Mutations in a nanobody directed at the flagellar assembly factor FliW

The site addressed here, on the bacterial flagellar assembly factor FliW, is largely polar. Its strands and loops present backbone groups and side chains of both charges, with a few hydrophobic residues among them. A binder must replace the water around these polar groups with suitable partners while covering what nonpolar surface there is.

Target sequence: MNTATVKNIAPSTGFDTTRFGRLEVTEDRVISFVQGMPGFERLKRFILIDHDQEGVFKWLQAVDDPAVAFLLTDPTSFKPGYTVPIRKGEIEGLGAENADSLITLVMVCVSQGAKQLSLNLKGPVVFNADNMRAVQCVIDRDDYPSNFPVKI

Starting nanobody sequence: QVQLQESGGGLVQAGGSLRLSCAASGGITSRDVMGWFRQAPGKEREFVAASDESRGIKYYADSVRGRFTISRDNAKNTVYLEMNSLKPEDTAVYYCAAARKPSSGLQGSEAWDFWGQGTQVTVSS

In silico complex, binder last:
Amino acid sequence: MNTATVKNIAPSTGFDTTRFGRLEVTEDRVISFVQGMPGFERLKRFILIDHDQEGVFKWLQAVDDPAVAFLLTDPTSFKPGYTVPIRKGEIEGLGAENADSLITLVMVCVSQGAKQLSLNLKGPVVFNADNMRAVQCVIDRDDYPSNFPVKI
Amino acid sequence: QVQLQESGGGLVQAGGSLRLSCAASGGITSRDVMGWFRQAPGKEREFVAASDESRGIKYYADSVRGRFTISRDNAKNTVYLEMNSLKPEDTAVYYCAAARKPSSGLQGSEAWDFWGQGTQVTVSS
């Protein structure tokens, strides 16, 4: 039985962040890392928040730790032709039939007062936008550096 | 031209409730962020709450968490601020604001492109 005063409100979750204050997000925006990222294995739930108005940089904010957020960007904006040699098992672990629905972002390391940026091309974060699952891949190849320099 | 019109302000006793409304016109859509700031006499304008409907995120200042609720009716292009358990410290002019492109700096006034004229809320003890 539904009444007019009992609205069908999308499920949401509330949590604190040191950078953004208190957030309340709908559950369908929460990104689930199936096997937490290396070094942060206990943190499985994240959201993306745009850093800039154009969305070039995004924060991957942990739901369960207010202080943990990673800066991400689209690597093809800085290295055209960047591709992830994603394995079939990783595609299946993300719940995807193929790579077409997958989105790749890479971590950005900022140094010297935001004057220098580098990209972790060795450890891309791959998202299935259809089900909001994610994984951090590790590419063990010499042409995938962890500190690819970019000019700003 | 974007216009934001606030209403619902007034005088209320501590512990009371008010609901503010802000009607948007001139091309604000559900993809834009809408929110509220407030400014008490002699203080800087401070962030209160924001709703990013397209991304499913609501933002609240620590000072109002658990007491204020932001909501949005996209059919009416209107954002609301339900204020409960009001305190004298909530006395301020409340401003509706809108941002065309969301950013991580929504707690700062510089991220916001359009502003209403404000509505006074006064909480007496």

Residues are numbered sequentially along each chain, not by an antibody scheme. The structures, and every verdict on whether a change strengthens, weakens or maintains binding, come from computation rather than experiment.

In the starting design, the nanobody's CDR2 runs alongside a FliW strand. Binder G56, K58 and the adjoining framework residue Y60 pair their backbones with target T26, E24 and R22, while binder I57 and Y59 rest against target V25 and L23. Binder S54 and R55 hydrogen-bond through the backbone to target R29, and binder R55 and R65 form salt bridges with target D50 and D16, respectively. CDR3 meets target F20 and the stretch from D50 to Q53. Each mutant is built on and compared with the reference, the best design so far, which at first is the starting design.

(1) S103N and S104G together, both in CDR3, are predicted to make the nanobody bind more weakly. In the reference, S103 lies against target Q53, while S104 touches target F20 and H51 and hydrogen-bonds to the backbone of D50 and H51. Asparagine needs more room than serine, and glycine offers no side chain. The mutant cannot be placed reliably on FliW, so its contacts are unknown, and neither mutation can be singled out.

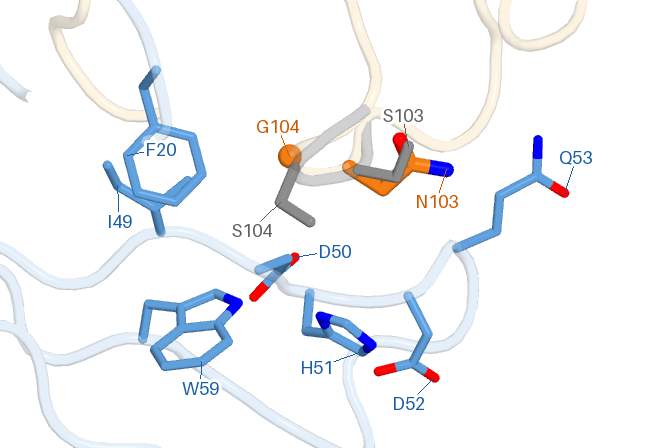
S103N and S104G near target F20 and D50 to Q53, with old side chains in gray, new ones in orange and target residues in blue. Dashes in these pictures mark polar contacts in a single prediction; the text counts only contacts that most of the models share.

(2) With G56S alone, the nanobody is predicted to bind more weakly. G56 in CDR2 makes a backbone hydrogen bond with target T26, and the serine mutant yields no dependable model of the complex. Serine can in principle make the same bond, so the cost may lie in the backbone shape, since glycine reaches conformations that are strained for other residues.

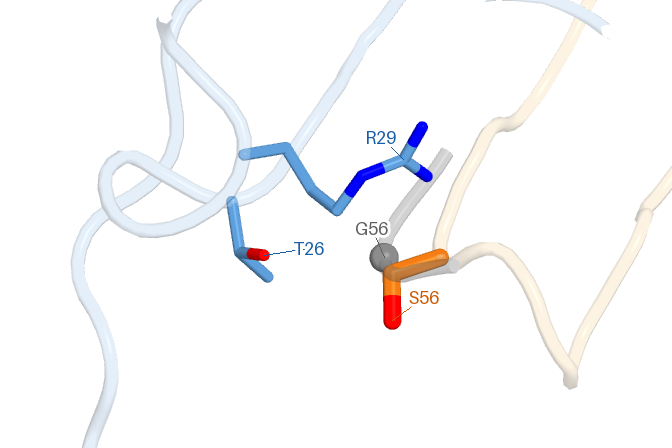
G56S beside target T26 and R29.

(3) The CDR2 mutant carrying G56F and Y59M is predicted to bind far more weakly. It puts a large ring where glycine pairs with target T26, and a flexible chain where the tyrosine ring covers target L23. Its position on FliW is uncertain. Either mutation could disturb the strand pairing, and their effects are not separable.

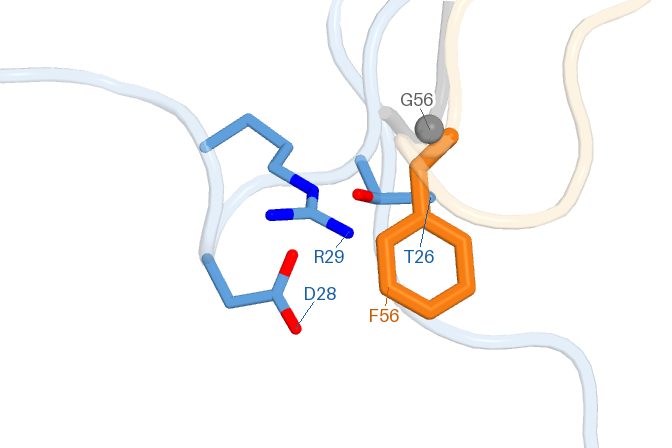
G56F, with the mutant laid onto the earlier design's pose, near target T26, D28 and R29.

(4) S104G with G105L gives a nanobody that is predicted to bind more tightly, and both mutations enter the reference. G104 keeps the backbone hydrogen bond with target D50 but gives up the serine's contacts with target F20 and H51. Position 105, previously without a stable contact, now sets a leucine against target H51. A plausible reading is that glycine lets CDR3 stay close to the target backbone while leucine supplies nonpolar contact, although neither is tested alone. S104G also appears in mutant 1, so its result evidently depends on the accompanying mutation.

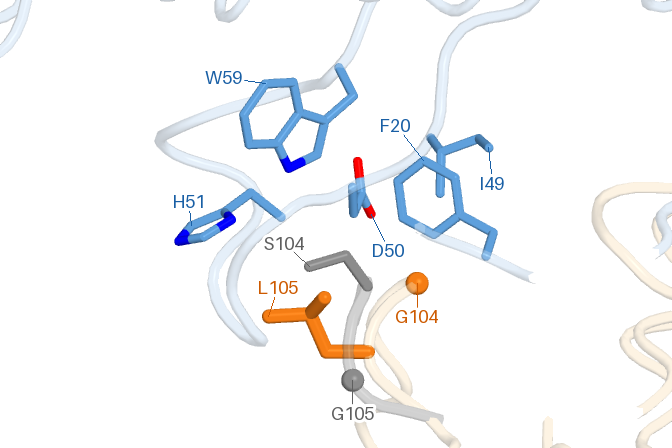
S104G and G105L near target F20, D50 and H51.

(5) The pair S54T and G104Q is predicted to bind much more weakly. In the reference, these positions make backbone hydrogen bonds with target R29 and D50, respectively, and no trustworthy arrangement emerges for the mutant. Glutamine may be too large for a position so near the target backbone, but the branched threonine could also distort CDR2.

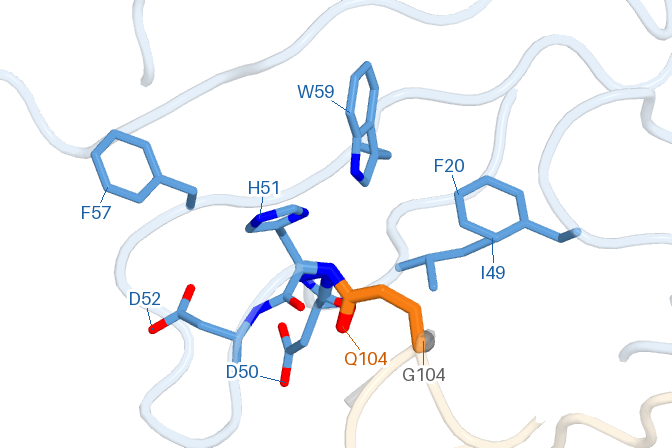
G104Q among target F20, I49, D50, H51 and D52.

(6) Y59D combined with K101N is also predicted to bind far more weakly. The mutations remove the ring that covers target L23 and the long CDR3 side chain that lies along target Q53. How the mutant would sit on FliW is unresolved. Aspartate is a poor partner for leucine, because its charge would lose water without compensation, though the shorter residue at 101 may share the cost.

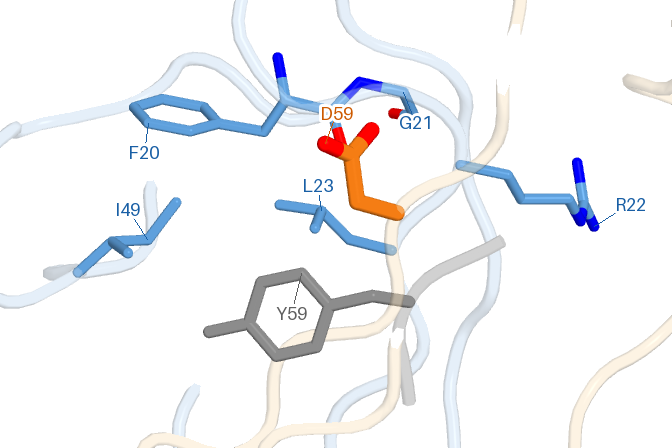
Y59D near target F20, L23 and I49.

(7) When S103A and G104S are introduced, the nanobody is predicted to bind more weakly. In the current reference S103 touches target D52 and Q53, whereas A103 holds no lasting contact. The restored S104 still hydrogen-bonds to the backbone of target D50, but the backbone-to-backbone pairing made by glycine is gone. This suggests that the small polar residue at 103 and the glycine at 104 help seat the loop, without showing which matters more.

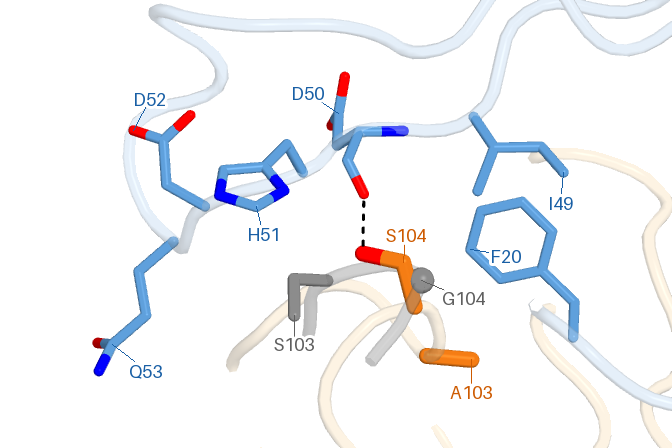
S103A and G104S near target D50, H51, D52 and Q53.

(8) The single mutation I57V leaves the nanobody predicted to bind far more weakly. I57 in CDR2 rests on target V25, between binder residues that pair with the target strand. Valine is just one methylene group smaller, yet the mutant has no well-defined placement. The extra reach of isoleucine may be needed to fill this hydrophobic contact, which shows how a chemically conservative change can be costly.

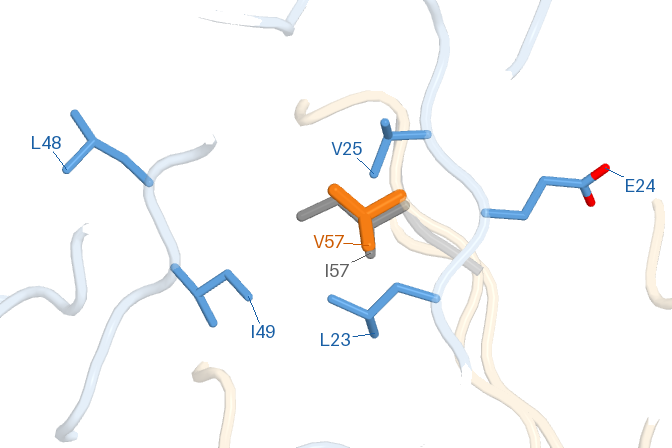
I57V near target L23, V25, L48 and I49.

(9) A mutant with K101S and S103F is predicted to bind much more weakly. The reference uses K101 against target Q53 and S103 against target D52 and Q53, and the modelled complex becomes unreliable once both are replaced. Serine lacks the length of lysine, and phenylalanine brings a bulky nonpolar ring to a polar, acidic loop. Either mismatch could account for the loss.

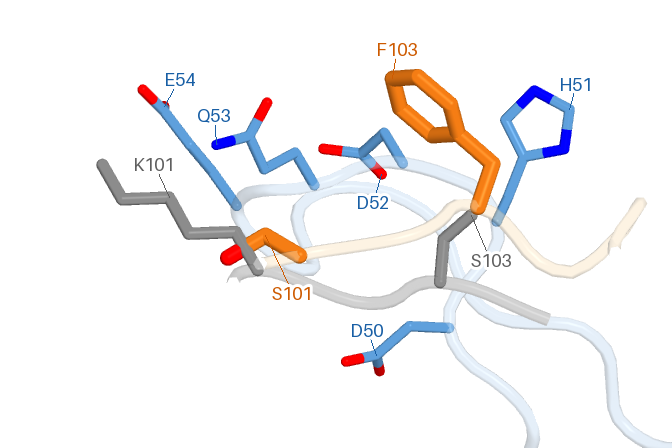
K101S and S103F beside target D50, D52 and Q53.

(10) With Y59D and L105M, the nanobody is predicted to bind far more weakly. Y59 contacts target L23 and L105 contacts target H51 in the reference, but the mutant's contacts cannot be assigned. Methionine preserves much of leucine's character, and Y59D also features in mutant 6. The aspartate is therefore the likelier cause, although it is never tested alone.

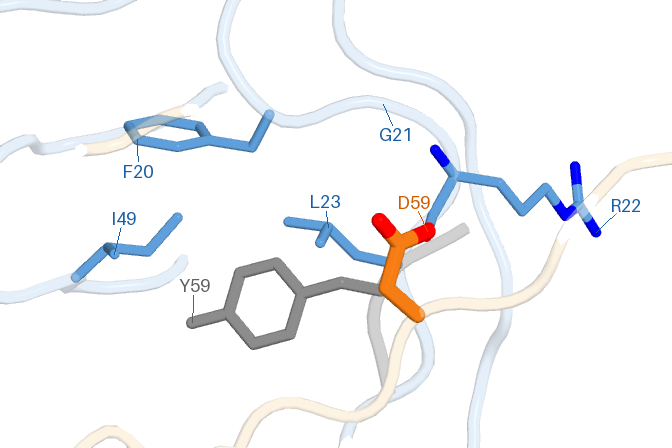
Y59D with target F20, R22, L23 and I49.

(11) S54E, on its own, gives a mutant predicted to bind more tightly, which becomes the reference. E54 makes the same backbone hydrogen bond to target R29 as serine does, and binder S103 loses its contact with target Q53. No new salt bridge appears, so the contacts do not explain the gain. Longer-range attraction to target R29 or an effect on CDR2 shape is possible.

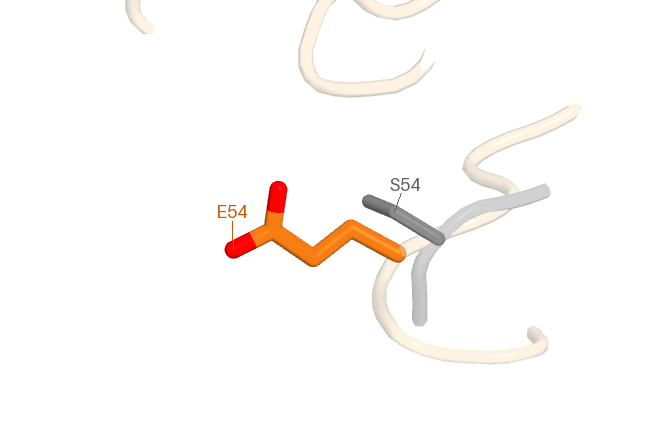
S54E, with no target residue close enough to be drawn.

(12) G56W together with L105Q is predicted to make the nanobody bind far more weakly. W56 retains the backbone bond with target T26 and adds side-chain contact there, and binder S103 gains a hydrogen bond to the backbone of target H51. However, L105, which lies against target F20 in the current reference, becomes a glutamine that only grazes target F20, D50, H51 and W59. Lost nonpolar contact and strain at 56 are both plausible causes, and the added contacts do not make up the deficit.

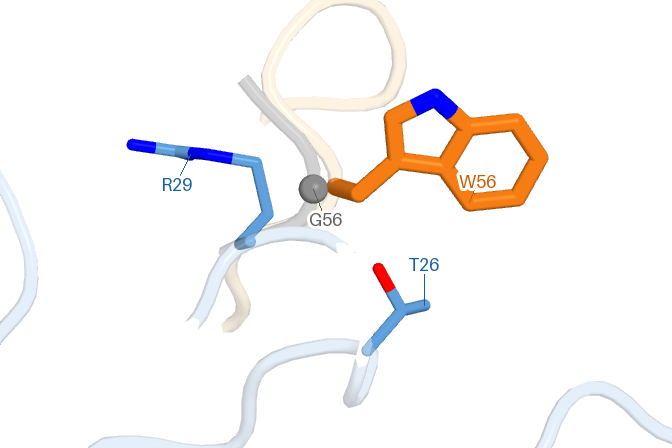
G56W beside target T26 and R29.

(13) The mutant bearing G56S and P102E is predicted to bind much more weakly. S56 keeps the backbone bond with target T26 and also touches that residue. In CDR3, P102 only brushes target D52 and Q53, and E102 remains similarly peripheral while also nearing target D50. G56S is unfavorable alone in mutant 2, and repulsion between the glutamate and the target aspartates may add to the penalty.

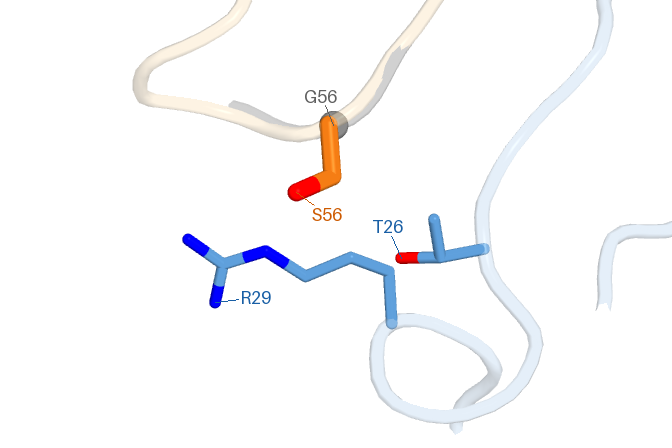
G56S near target T26 and R29.

(14) E54D with L105D yields a nanobody predicted to bind more weakly. D54 preserves the backbone hydrogen bond to target R29, whereas D105 loses the leucine's contact with target F20 and finds no steady replacement. A carboxylate suits neither that ring nor the nearby acidic loop, which points toward position 105, though shortening residue 54 may contribute.

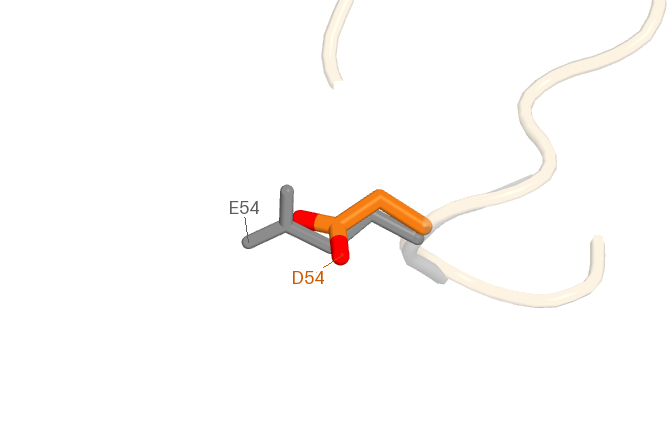
E54D, with no target residue near enough to be drawn.

(15) The CDR2 pair E54M and Y59N is predicted to bind far more weakly. It removes the charge from the residue whose backbone bonds to target R29, and again takes the ring away from target L23. The mutant's placement is too doubtful to read contacts from. Every replacement of Y59, whether nonpolar, charged or neutral and polar, accompanies a large loss, although always alongside another mutation.

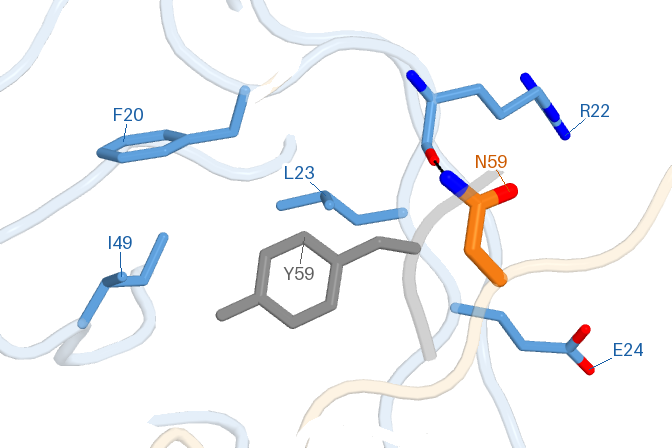
Y59N near target F20, L23 and I49.

(16) With P102A alone, the nanobody is predicted to bind about as tightly as the reference, and the mutation is not retained. Proline skims target D52 and Q53, and alanine does likewise while also approaching target D50. Binder S103 regains its contact with target Q53, to no evident benefit. The proline ring thus seems dispensable here.

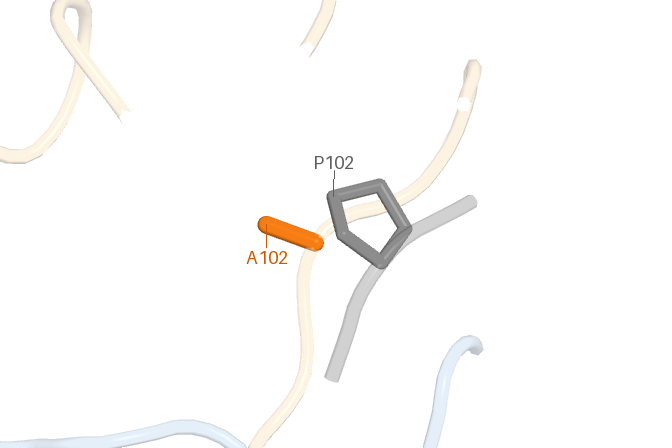
P102A, with no target residue within drawing distance.

(17) R55H together with P102A is predicted to make the nanobody bind more tightly, and both are kept. H55 maintains the backbone hydrogen bond to target R29 but loses the arginine's salt bridge with target D50. A102 stays at the margin of target D50 and D52, while binder S103 gains contact with target Q53 and binder L105 with target D52. Because P102A is neutral alone, the gain probably comes from R55H or from the combination. Removing a positive charge near target R29, or freeing target D50 for CDR3, might outweigh the lost salt bridge.

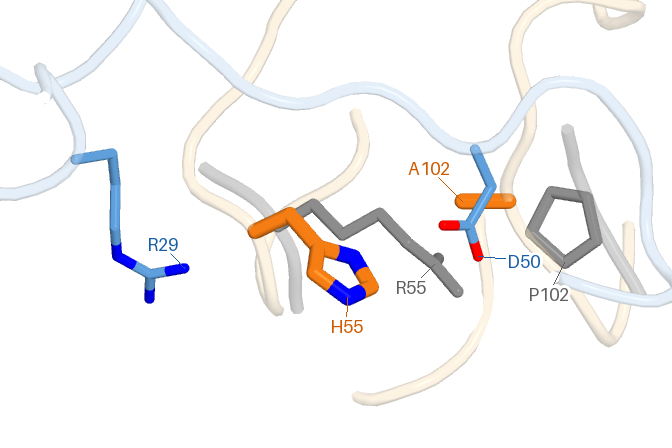
R55H and P102A, with target R29 and D50.

Mutant 17 is the best design overall. It carries S54E, R55H, P102A, S104G and G105L, has a confidently modelled interface, and is predicted to bind far more tightly than the starting design.

Final nanobody sequence: QVQLQESGGGLVQAGGSLRLSCAASGGITSRDVMGWFRQAPGKEREFVAASDEEHGIKYYADSVRGRFTISRDNAKNTVYLEMNSLKPEDTAVYYCAAARKASGLLQGSEAWDFWGQGTQVTVSS

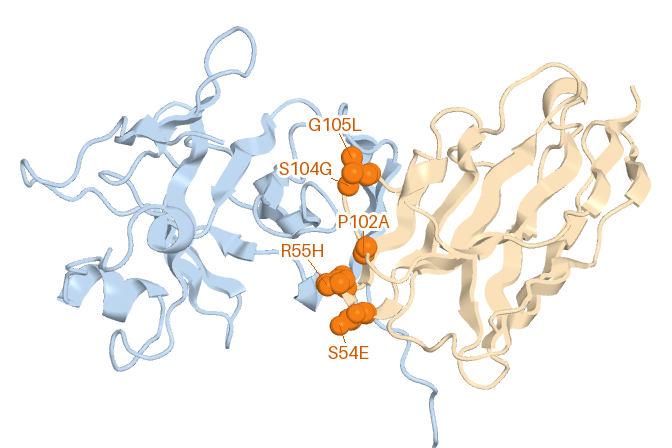
The whole final complex, with FliW in pale blue, the nanobody in pale orange and the side chains that differ from the start as orange spheres.

The predictions favor a binder that pairs its backbone with FliW R22, E24 and T26 and covers the hydrophobic residues between them. On the nanobody, that means glycine at 56, isoleucine at 57 against target V25 and, on evidence from paired mutations, tyrosine at 59 against target L23 and F20. Glutamate at 54 and histidine at 55 are preferred beside target R29, which both engage through the backbone. Binder K58, Y60, R65 and Q107 contact target E24, R22, D16 and F20, respectively, but their side chains are untested.

In CDR3, the predictions favor lysine at 101 and a small polar serine at 103 along the target's D50 to Q53 stretch, with proline or alanine at 102. They also favor glycine at 104, pairing with target D50, followed by leucine at 105, whose exact partner shifts between models. They disfavor a side chain at 56 and a shorter one at 57. Less certainly, since these mutations come in pairs, they disfavor losing the ring at 59, adding bulk at 103 or 104, and placing an acid at 102 or a polar residue at 105.